# A Minibinder on a Halorubrum Cupin, Mutation by Mutation

The surface covered here combines an exposed β-strand, several loops and a scatter of acidic side chains. The strand runs through Glu128, Leu129 and Val130 of the target, and beside it lie Ile127 and a loop containing Asp124 and Asp125. Further along is a second acidic patch, Asp40 to Asp43, followed by Gly44, Pro46 and His47. A binder for this surface therefore has to satisfy negative charge, greasy side chains and a strand with backbone groups to pair.

The target is a cupin from an unclassified Halorubrum, and the sequence shown may be only one domain of it. Cupins are known for their compact β-barrel fold.

Target sequence: MGDSTDAAASASDAVLKRGDEVGYEAVDAADGLRKGVLLDESDGAPHFAMRRFEIASGAAVPRHTNAVEHEQYVLAGEYVVGIGETEHAVSPGDALLIPAGVEHWYRNDGDETGAFICAVPNGDDAIELVE

The binder is a 94-residue minibinder with two long helices and a short C-terminal strand.

Starting binder sequence: NLLAEPNEGDTPEERERHRYRLQMVVLLEQIEQVRAQRRAIRERLEARAGSRAERRADIQRYRELKAQLKVLYRQFRRLAILAGFKHVYLPGEI

Every structure and every binding outcome below is computed; nobody has measured any of them.

In the starting model, binder strand residues Lys86, His87 and Tyr89 pair through their backbones with target Val130 and Glu128. Binder Tyr73 and Phe76 cover target Ile127, and Phe76 also reaches Leu129. Arginines and lysines on the helices face the target's acids: Arg35 and Arg39 meet Asp124, Arg55 meets Asp13, Lys66 meets Asp40, and Lys70 meets Glu25. This starting binder is the first "best design so far".

## 1. Leu2→Tyr

The first candidate carries one mutation, Leu2→Tyr, in the loop at the binder's N-terminus. If you make this change, binding to the target is predicted to stay put, so the starting design remains the best design so far.

Leu2 rests against target Leu129, a greasy residue on the exposed strand. Tyr2 rests there too. The likely reason for the neutral result is that an aromatic ring can cover a leucine much as another leucine does.

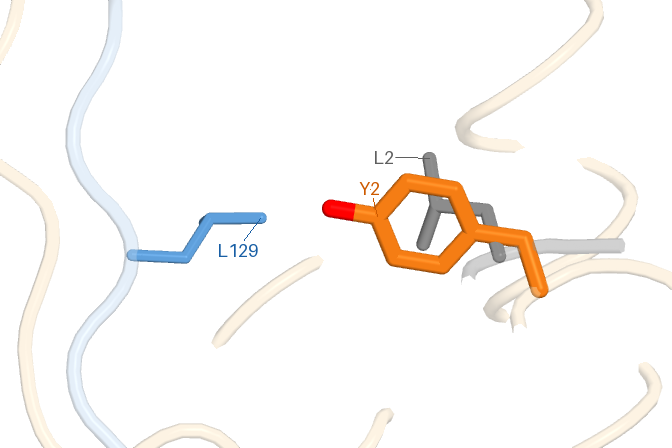
Close-up of Leu2→Tyr beside target Leu129, with the old side chain in gray, the new one in orange and the target residue in blue. Only one of the repeated predictions is pictured each time, with dashes for its possible hydrogen bonds; the text goes by what most predictions agree on, which may be fewer bonds.

## 2. Arg48→Leu with Lys66→Asp

This candidate changes the loop between the helices, Arg48→Leu, and the second helix, Lys66→Asp. When the pair is modeled, the complex with the target is predicted to be essentially unaffected, and the best design so far stands.

Position 48 only grazes target Ala7 and Ala9, before and after. Lys66 forms a salt bridge with target Asp40, whereas Asp66 places a second negative charge near it. Binder Tyr73 also loses its contact with target Ile127. One would expect like charges to cost something, so the contacts don't explain why the pair comes out level.

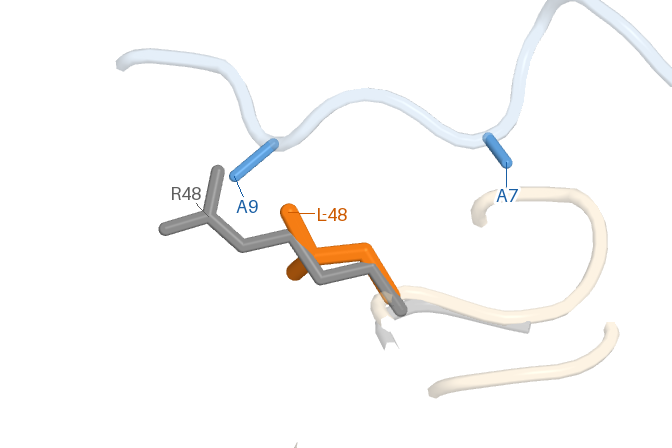
Close-up of Arg48→Leu, with target Ala7 and Ala9.

## 3. Arg35→Gln

Here a first-helix arginine facing the target's acidic loop is replaced: Arg35→Gln. Our calculations indicate that this mutation is neutral toward complex formation with the target, and it is not carried forward.

Arg35 makes a salt bridge with target Asp124 and a hydrogen bond to the backbone of Asp125. Gln35 has no charge and keeps no steady contact with the target. Elsewhere, binder Arg38 picks up a salt bridge with target Glu41. That new charge pair may offset the lost one, though this is only an inference.

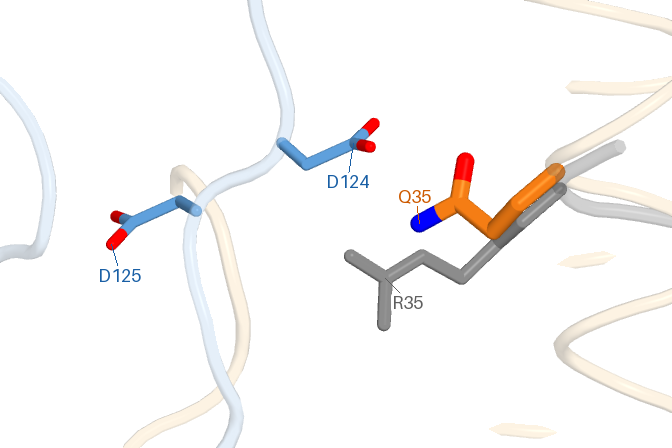
Close-up of Arg35→Gln, with target Asp124 and Asp125.

## 4. Tyr62→Ile

This candidate alters the middle of the second helix, Tyr62→Ile. For the binder in complex with the target, the variant is a predicted affinity-enhancing change, and it becomes the best design so far.

Tyr62 hydrogen-bonds to target Glu41 and touches both Glu41 and Ser42. Ile62 keeps only the contact with Glu41. On paper the position itself loses contacts, so the gain must be read cautiously. Nearby, binder Lys66 gains a hydrogen bond to target Ser42, and the backbone of binder Ile94 gains one to His70. A smaller side chain may simply leave its neighbors more room.

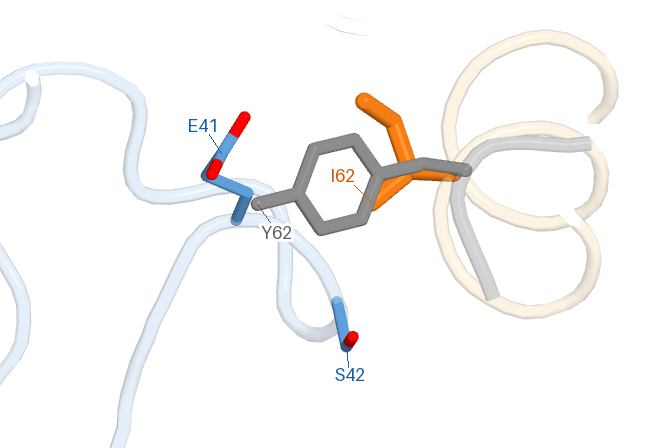
Close-up of Tyr62→Ile, with target Glu41 and Ser42.

## 5. Tyr89→Ser

With Ile62 in place, the next mutation falls on the binder's strand: Tyr89→Ser. If you make it, binding to the target is predicted to stay about where it was, and the best design so far keeps Tyr89.

Tyr89 is a broad contact residue, lying against target Ala29, His64, Glu128 and Val130, with a hydrogen bond to the backbone of Arg63. Ser89 is too small for most of this and touches only Glu128. What survives is the backbone pairing with Glu128, which does not depend on the side chain and may be why the loss costs so little.

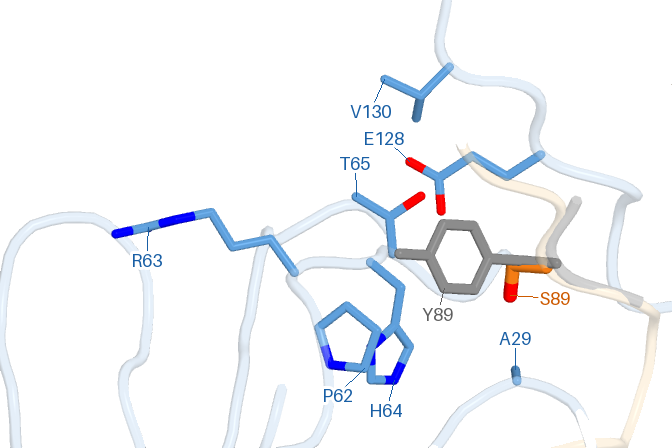
Close-up of Tyr89→Ser, with target Ala29, Pro62, Arg63, His64, Thr65, Glu128 and Val130.

## 6. Leu45→Tyr with Glu93→Asp

Two distant positions change together: Leu45→Tyr near the end of the first helix, and Glu93→Asp in the C-terminal loop. When both are modeled, the complex with the target is predicted to be destabilized, so neither is kept.

Leu45 makes only light contact with target Glu41 and Pro46, while Tyr45 settles against Gly44. Glu93 touches target Val27 and Ala29 and hydrogen-bonds to the backbone of Ala29. Asp93 keeps only Val27, plausibly because its side chain is shorter. That loss is a reasonable suspect, but the two mutations are never separated.

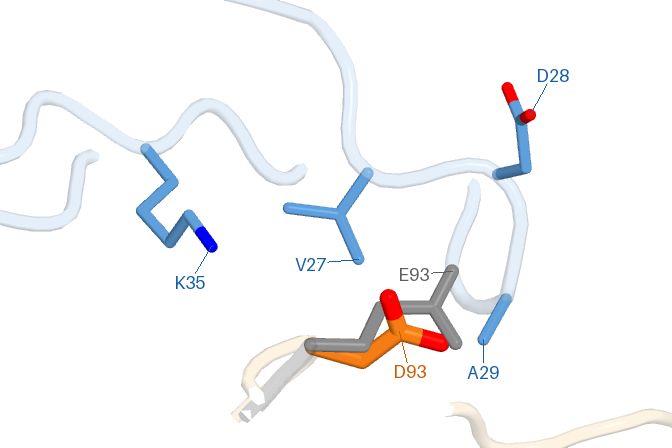
Close-up of Glu93→Asp, with target Val27, Asp28, Ala29 and Lys35.

## 7. His87→Ala with Gly92→Ala

Both mutations in this candidate put alanine near the C-terminus: His87→Ala on the strand and Gly92→Ala in the loop after it. Our calculations indicate that the pair favors complex formation with the target, and both join Ile62 in the new best design so far.

Ala87 keeps everything His87 has, namely the backbone pairing with target Val130 and a contact with its side chain. At position 92 the backbone already hydrogen-bonds to target Lys35 and Arg51, and with alanine it also reaches Asp125. Alanine is less flexible than glycine, which may help hold this loop in place. The gain belongs to the pair, since neither mutation is modeled alone.

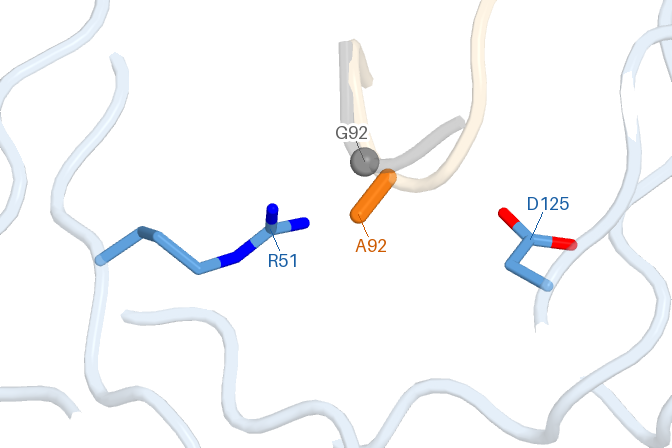
Close-up of Gly92→Ala, with target Arg51 and Asp125.

## 8. Phe85→Tyr

Phe85, in the loop leading into the binder's strand, becomes tyrosine: Phe85→Tyr. For the binder in complex with the target, this is a predicted affinity-neutral change, and the best design so far keeps phenylalanine.

Phe85 lies against target Leu129 and Glu131, and Tyr85 touches the same two residues. The aromatic ring is common to both side chains, and it probably does most of the work here. The added hydroxyl makes no recorded contact with the target.

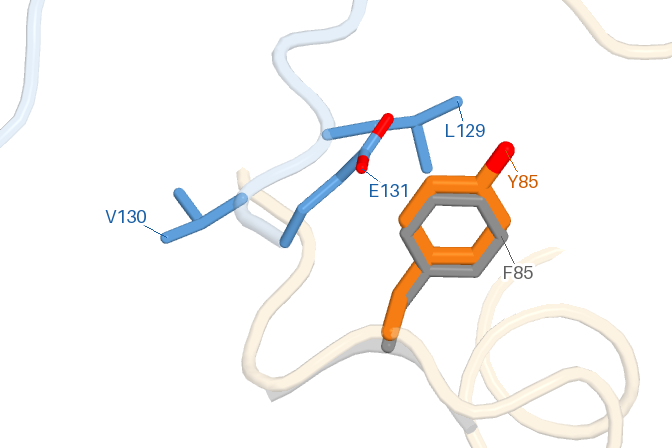
Close-up of Phe85→Tyr, with target Leu129, Val130 and Glu131.

## 9. Tyr89→Leu with Ala92→Leu

Two positions near the C-terminus both become leucine: Tyr89→Leu and Ala92→Leu. If you make these mutations, binding to the target is predicted to go down, so Tyr89 and Ala92 stay in the best design so far.

Leu89 keeps the backbone pairing with target Glu128 but touches only Val130, giving up Ala29 and His64. Leu92 retains its backbone hydrogen bonds to Lys35, Arg51 and Asp125, and its side chain now presses on Asp125. A greasy side chain against an acid is a poor match, which may contribute. Tyr89→Ser came out neutral in an earlier background, but that does not settle which mutation is responsible here.

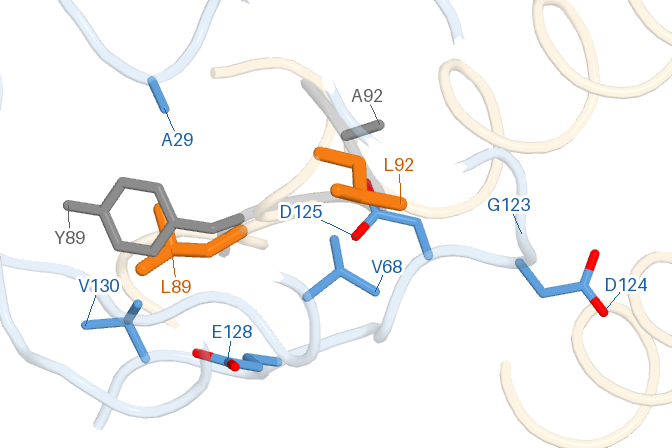
Close-up of Tyr89→Leu and Ala92→Leu, with target Ala29, Val68, Gly123, Asp124, Asp125, Glu128 and Val130.

## 10. Ile59→Val

This is a very small change on the second helix, Ile59→Val. When it is modeled, the complex with the target is predicted to be destabilized, and the best design so far keeps isoleucine.

Ile59 rests against target Ser42 and Gly44. Val59, one carbon smaller, still meets Ser42 but no longer touches Gly44. The natural inference is that the missing carbon leaves this spot underfilled. Binder Phe85 gains a contact with target Val130, which evidently does not make up the difference.

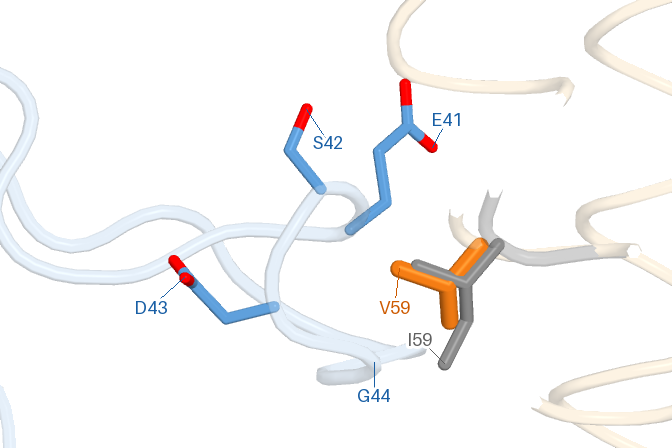
Close-up of Ile59→Val, with target Glu41, Ser42, Asp43 and Gly44.

## 11. Leu2→Asn with Glu46→Asp

This candidate returns to the N-terminal loop with Leu2→Asn and adds Glu46→Asp at the end of the first helix. Our calculations indicate that the pair disfavors complex formation with the target, and the best design so far is unchanged.

Leu2 covers target Leu129, while Asn2 has no steady contact. Glu46 lies against target Pro46 and His47; Asp46 stays on Pro46 and hydrogen-bonds to His47. The polar Asn2 is a likely contributor, because greasy Leu129 offers its side chain little, and Tyr2, which keeps that contact, was neutral. Still, the two mutations arrive together and the blame cannot be assigned.

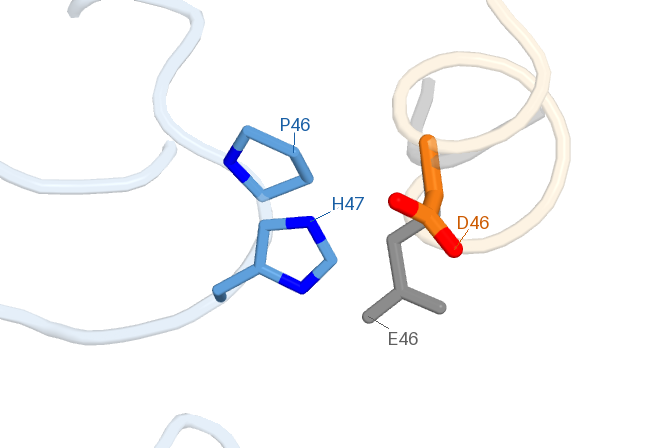
Close-up of Glu46→Asp, with target Pro46 and His47.

## 12. Arg55→Lys with Lys86→Tyr

One mutation is on the second helix, Arg55→Lys, and the other is on the strand, Lys86→Tyr. For the binder in complex with the target, the double variant is a predicted affinity-reducing change, and it is set aside.

Arg55 forms a salt bridge with target Asp13 and a hydrogen bond to the backbone of Asp6. Lys55 is also positively charged, yet it loses both and only skims Ala7 and Ala8. Tyr86 keeps the backbone pairing with Val130 and the contact with Glu131, but it gives up a positive charge beside that acid. Either loss could matter, and the pair does not tell us which one does.

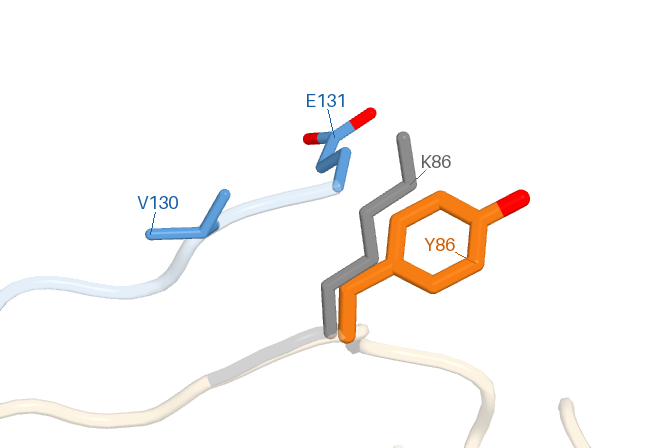
Close-up of Lys86→Tyr, with target Val130 and Glu131.

## 13. Arg35→Met

Position 35 comes up again, this time as Arg35→Met. If you make this mutation, binding to the target is predicted to stay put, and arginine remains in the best design so far.

In this background Arg35 hydrogen-bonds to the backbone of target Asp125 but no longer has a salt bridge with Asp124. Met35 cannot replace the hydrogen bond and touches Asp125 only lightly. As with Arg35→Gln, losing the arginine changes little, which suggests that its contacts add little to the predicted binding.

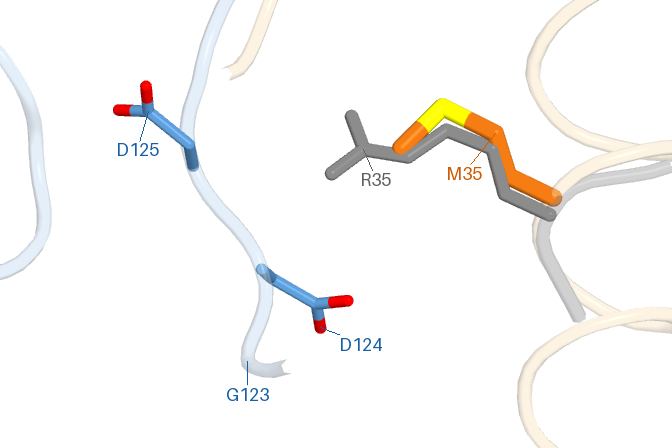
Close-up of Arg35→Met, with target Gly123, Asp124 and Asp125.

## 14. Ala80→Leu

Near the end of the second helix, this candidate has Ala80→Leu. When it is modeled, the complex with the target is predicted to be strongly destabilized, and the best design so far keeps alanine.

The contact at position 80 hardly changes, since both side chains just brush target Leu129. The differences lie elsewhere: binder Arg77 loses its salt bridge with target Asp28, Arg42 loses Pro46, and Lys86 loses its contact with Val130. Leucine is much bulkier than alanine, so it may push the helix or its neighbors out of place.

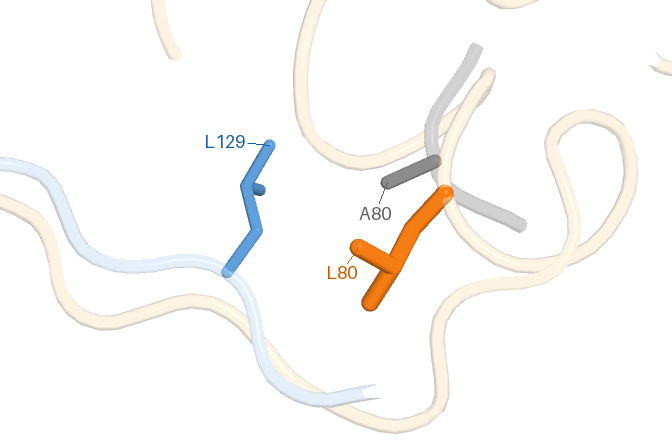
Close-up of Ala80→Leu, with target Leu129.

## 15. Val88→Leu

The strand is changed once more, with Val88→Leu. Our calculations indicate that this mutation disfavors complex formation with the target, so valine stays in the best design so far.

Val88 rests against target Leu129, and so does Leu88, so the local contact does not explain the result. Around it, the backbone of binder Ala92 loses its hydrogen bond to target Asp125, and Arg42 loses Pro46. Contacts gained with Ile127 and Glu131 do not compensate. The extra bulk may shift the strand slightly, but that is a guess.

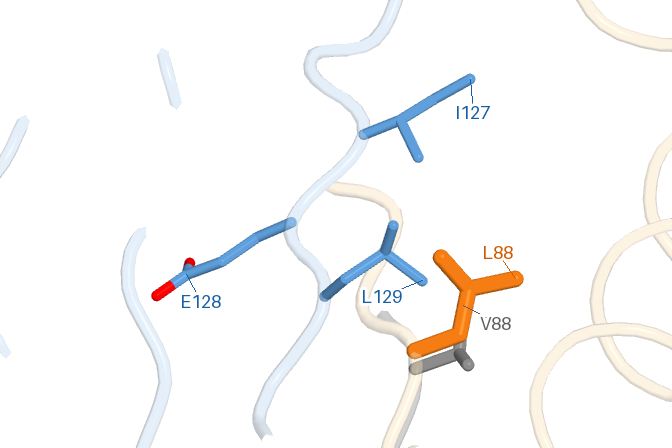
Close-up of Val88→Leu, with target Ile127, Glu128 and Leu129.

## 16. Ile62→Asn with Glu93→Tyr

This candidate revisits two earlier positions, with Ile62→Asn on the second helix and Glu93→Tyr in the C-terminal loop. For the binder in complex with the target, the double variant is predicted to be a strongly affinity-reducing change, and neither mutation is kept.

Asn62 gains a hydrogen bond to target Glu41 in place of isoleucine's greasy contact. Tyr93 still touches Val27, and its backbone still bonds to Lys35, but the hydrogen bond from Glu93 to the backbone of Ala29 is gone. That bond was also lost with Glu93→Asp, another unfavorable pair. The losses may add up, though their shares are unknown.

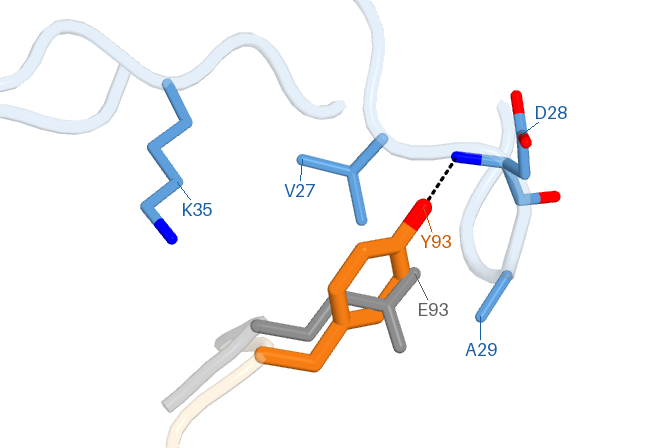
Close-up of Glu93→Tyr, with target Val27, Asp28, Ala29 and Lys35.

## 17. Arg39→Gln with Ile62→Trp

The mutations here are Arg39→Gln on the first helix and Ile62→Trp on the second. If you make both, binding to the target is predicted to go down sharply, and the best design so far is retained.

Arg39 holds a salt bridge with target Asp124, while the uncharged Gln39 only grazes Gly123. Trp62 covers Glu41 and Ser42, more than isoleucine does, yet binder Arg42 and Arg55 lose their salt bridges with Glu41 and Asp13. The lost charge pairs are the likeliest reason, but the pair leaves open which mutation brings them about.

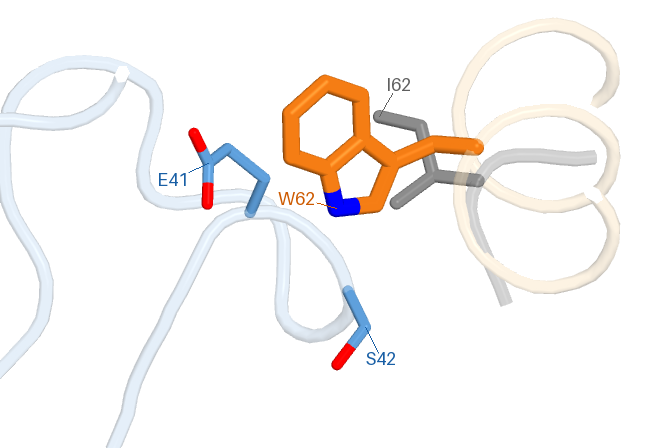
Close-up of Ile62→Trp, with target Glu41 and Ser42.

## The design that emerges

The best design overall is the starting binder with Tyr62→Ile, His87→Ala and Gly92→Ala. It is predicted to bind far better than the start, and its modelled interface is a confident one.

Final binder sequence: NLLAEPNEGDTPEERERHRYRLQMVVLLEQIEQVRAQRRAIRERLEARAGSRAERRADIQRIRELKAQLKVLYRQFRRLAILAGFKAVYLPAEI

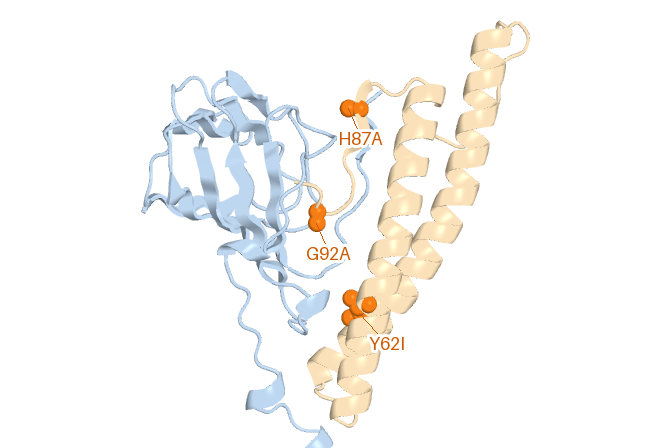
The whole final complex, with the target in pale blue, the binder in pale orange and the side chains that differ from the start as orange spheres.

## What this target wants from a binder

The predictions favor a strand that pairs with the target's backbone at Glu128 and Val130. In the best design, binder positions 86, 87 and 89 do this. Small side chains are acceptable at 87, where alanine is part of a favorable pair, and at 89, where serine is neutral. Position 88 prefers valine to leucine.

Around target Leu129 and Ile127, the predictions favor greasy or aromatic cover. Position 85 accepts phenylalanine or tyrosine, and position 2 accepts leucine or tyrosine, while asparagine there belongs to an unfavorable pair. Position 80 should stay small.

Beside the acidic patch around Glu41, position 59 wants the full size of isoleucine. Isoleucine is also the best choice seen at 62: it improves on tyrosine, while asparagine and tryptophan appear only in strongly unfavorable pairs.

Positive charge suits a surface this acidic, but not equally everywhere. Position 35 tolerates losing its arginine, and Lys66→Asp is neutral alongside a second mutation. Arg39 and Arg55 look more worth keeping, although each was changed only as part of a pair. In the C-terminal loop, Glu93 seems best left alone and alanine suits position 92, again with the doubt that paired mutations leave.

What to avoid, then, is added bulk at tightly fitted positions, trimming at 59, and judging a mutation by its own contacts alone. Several of the clearest predicted losses here show up mainly at neighboring residues.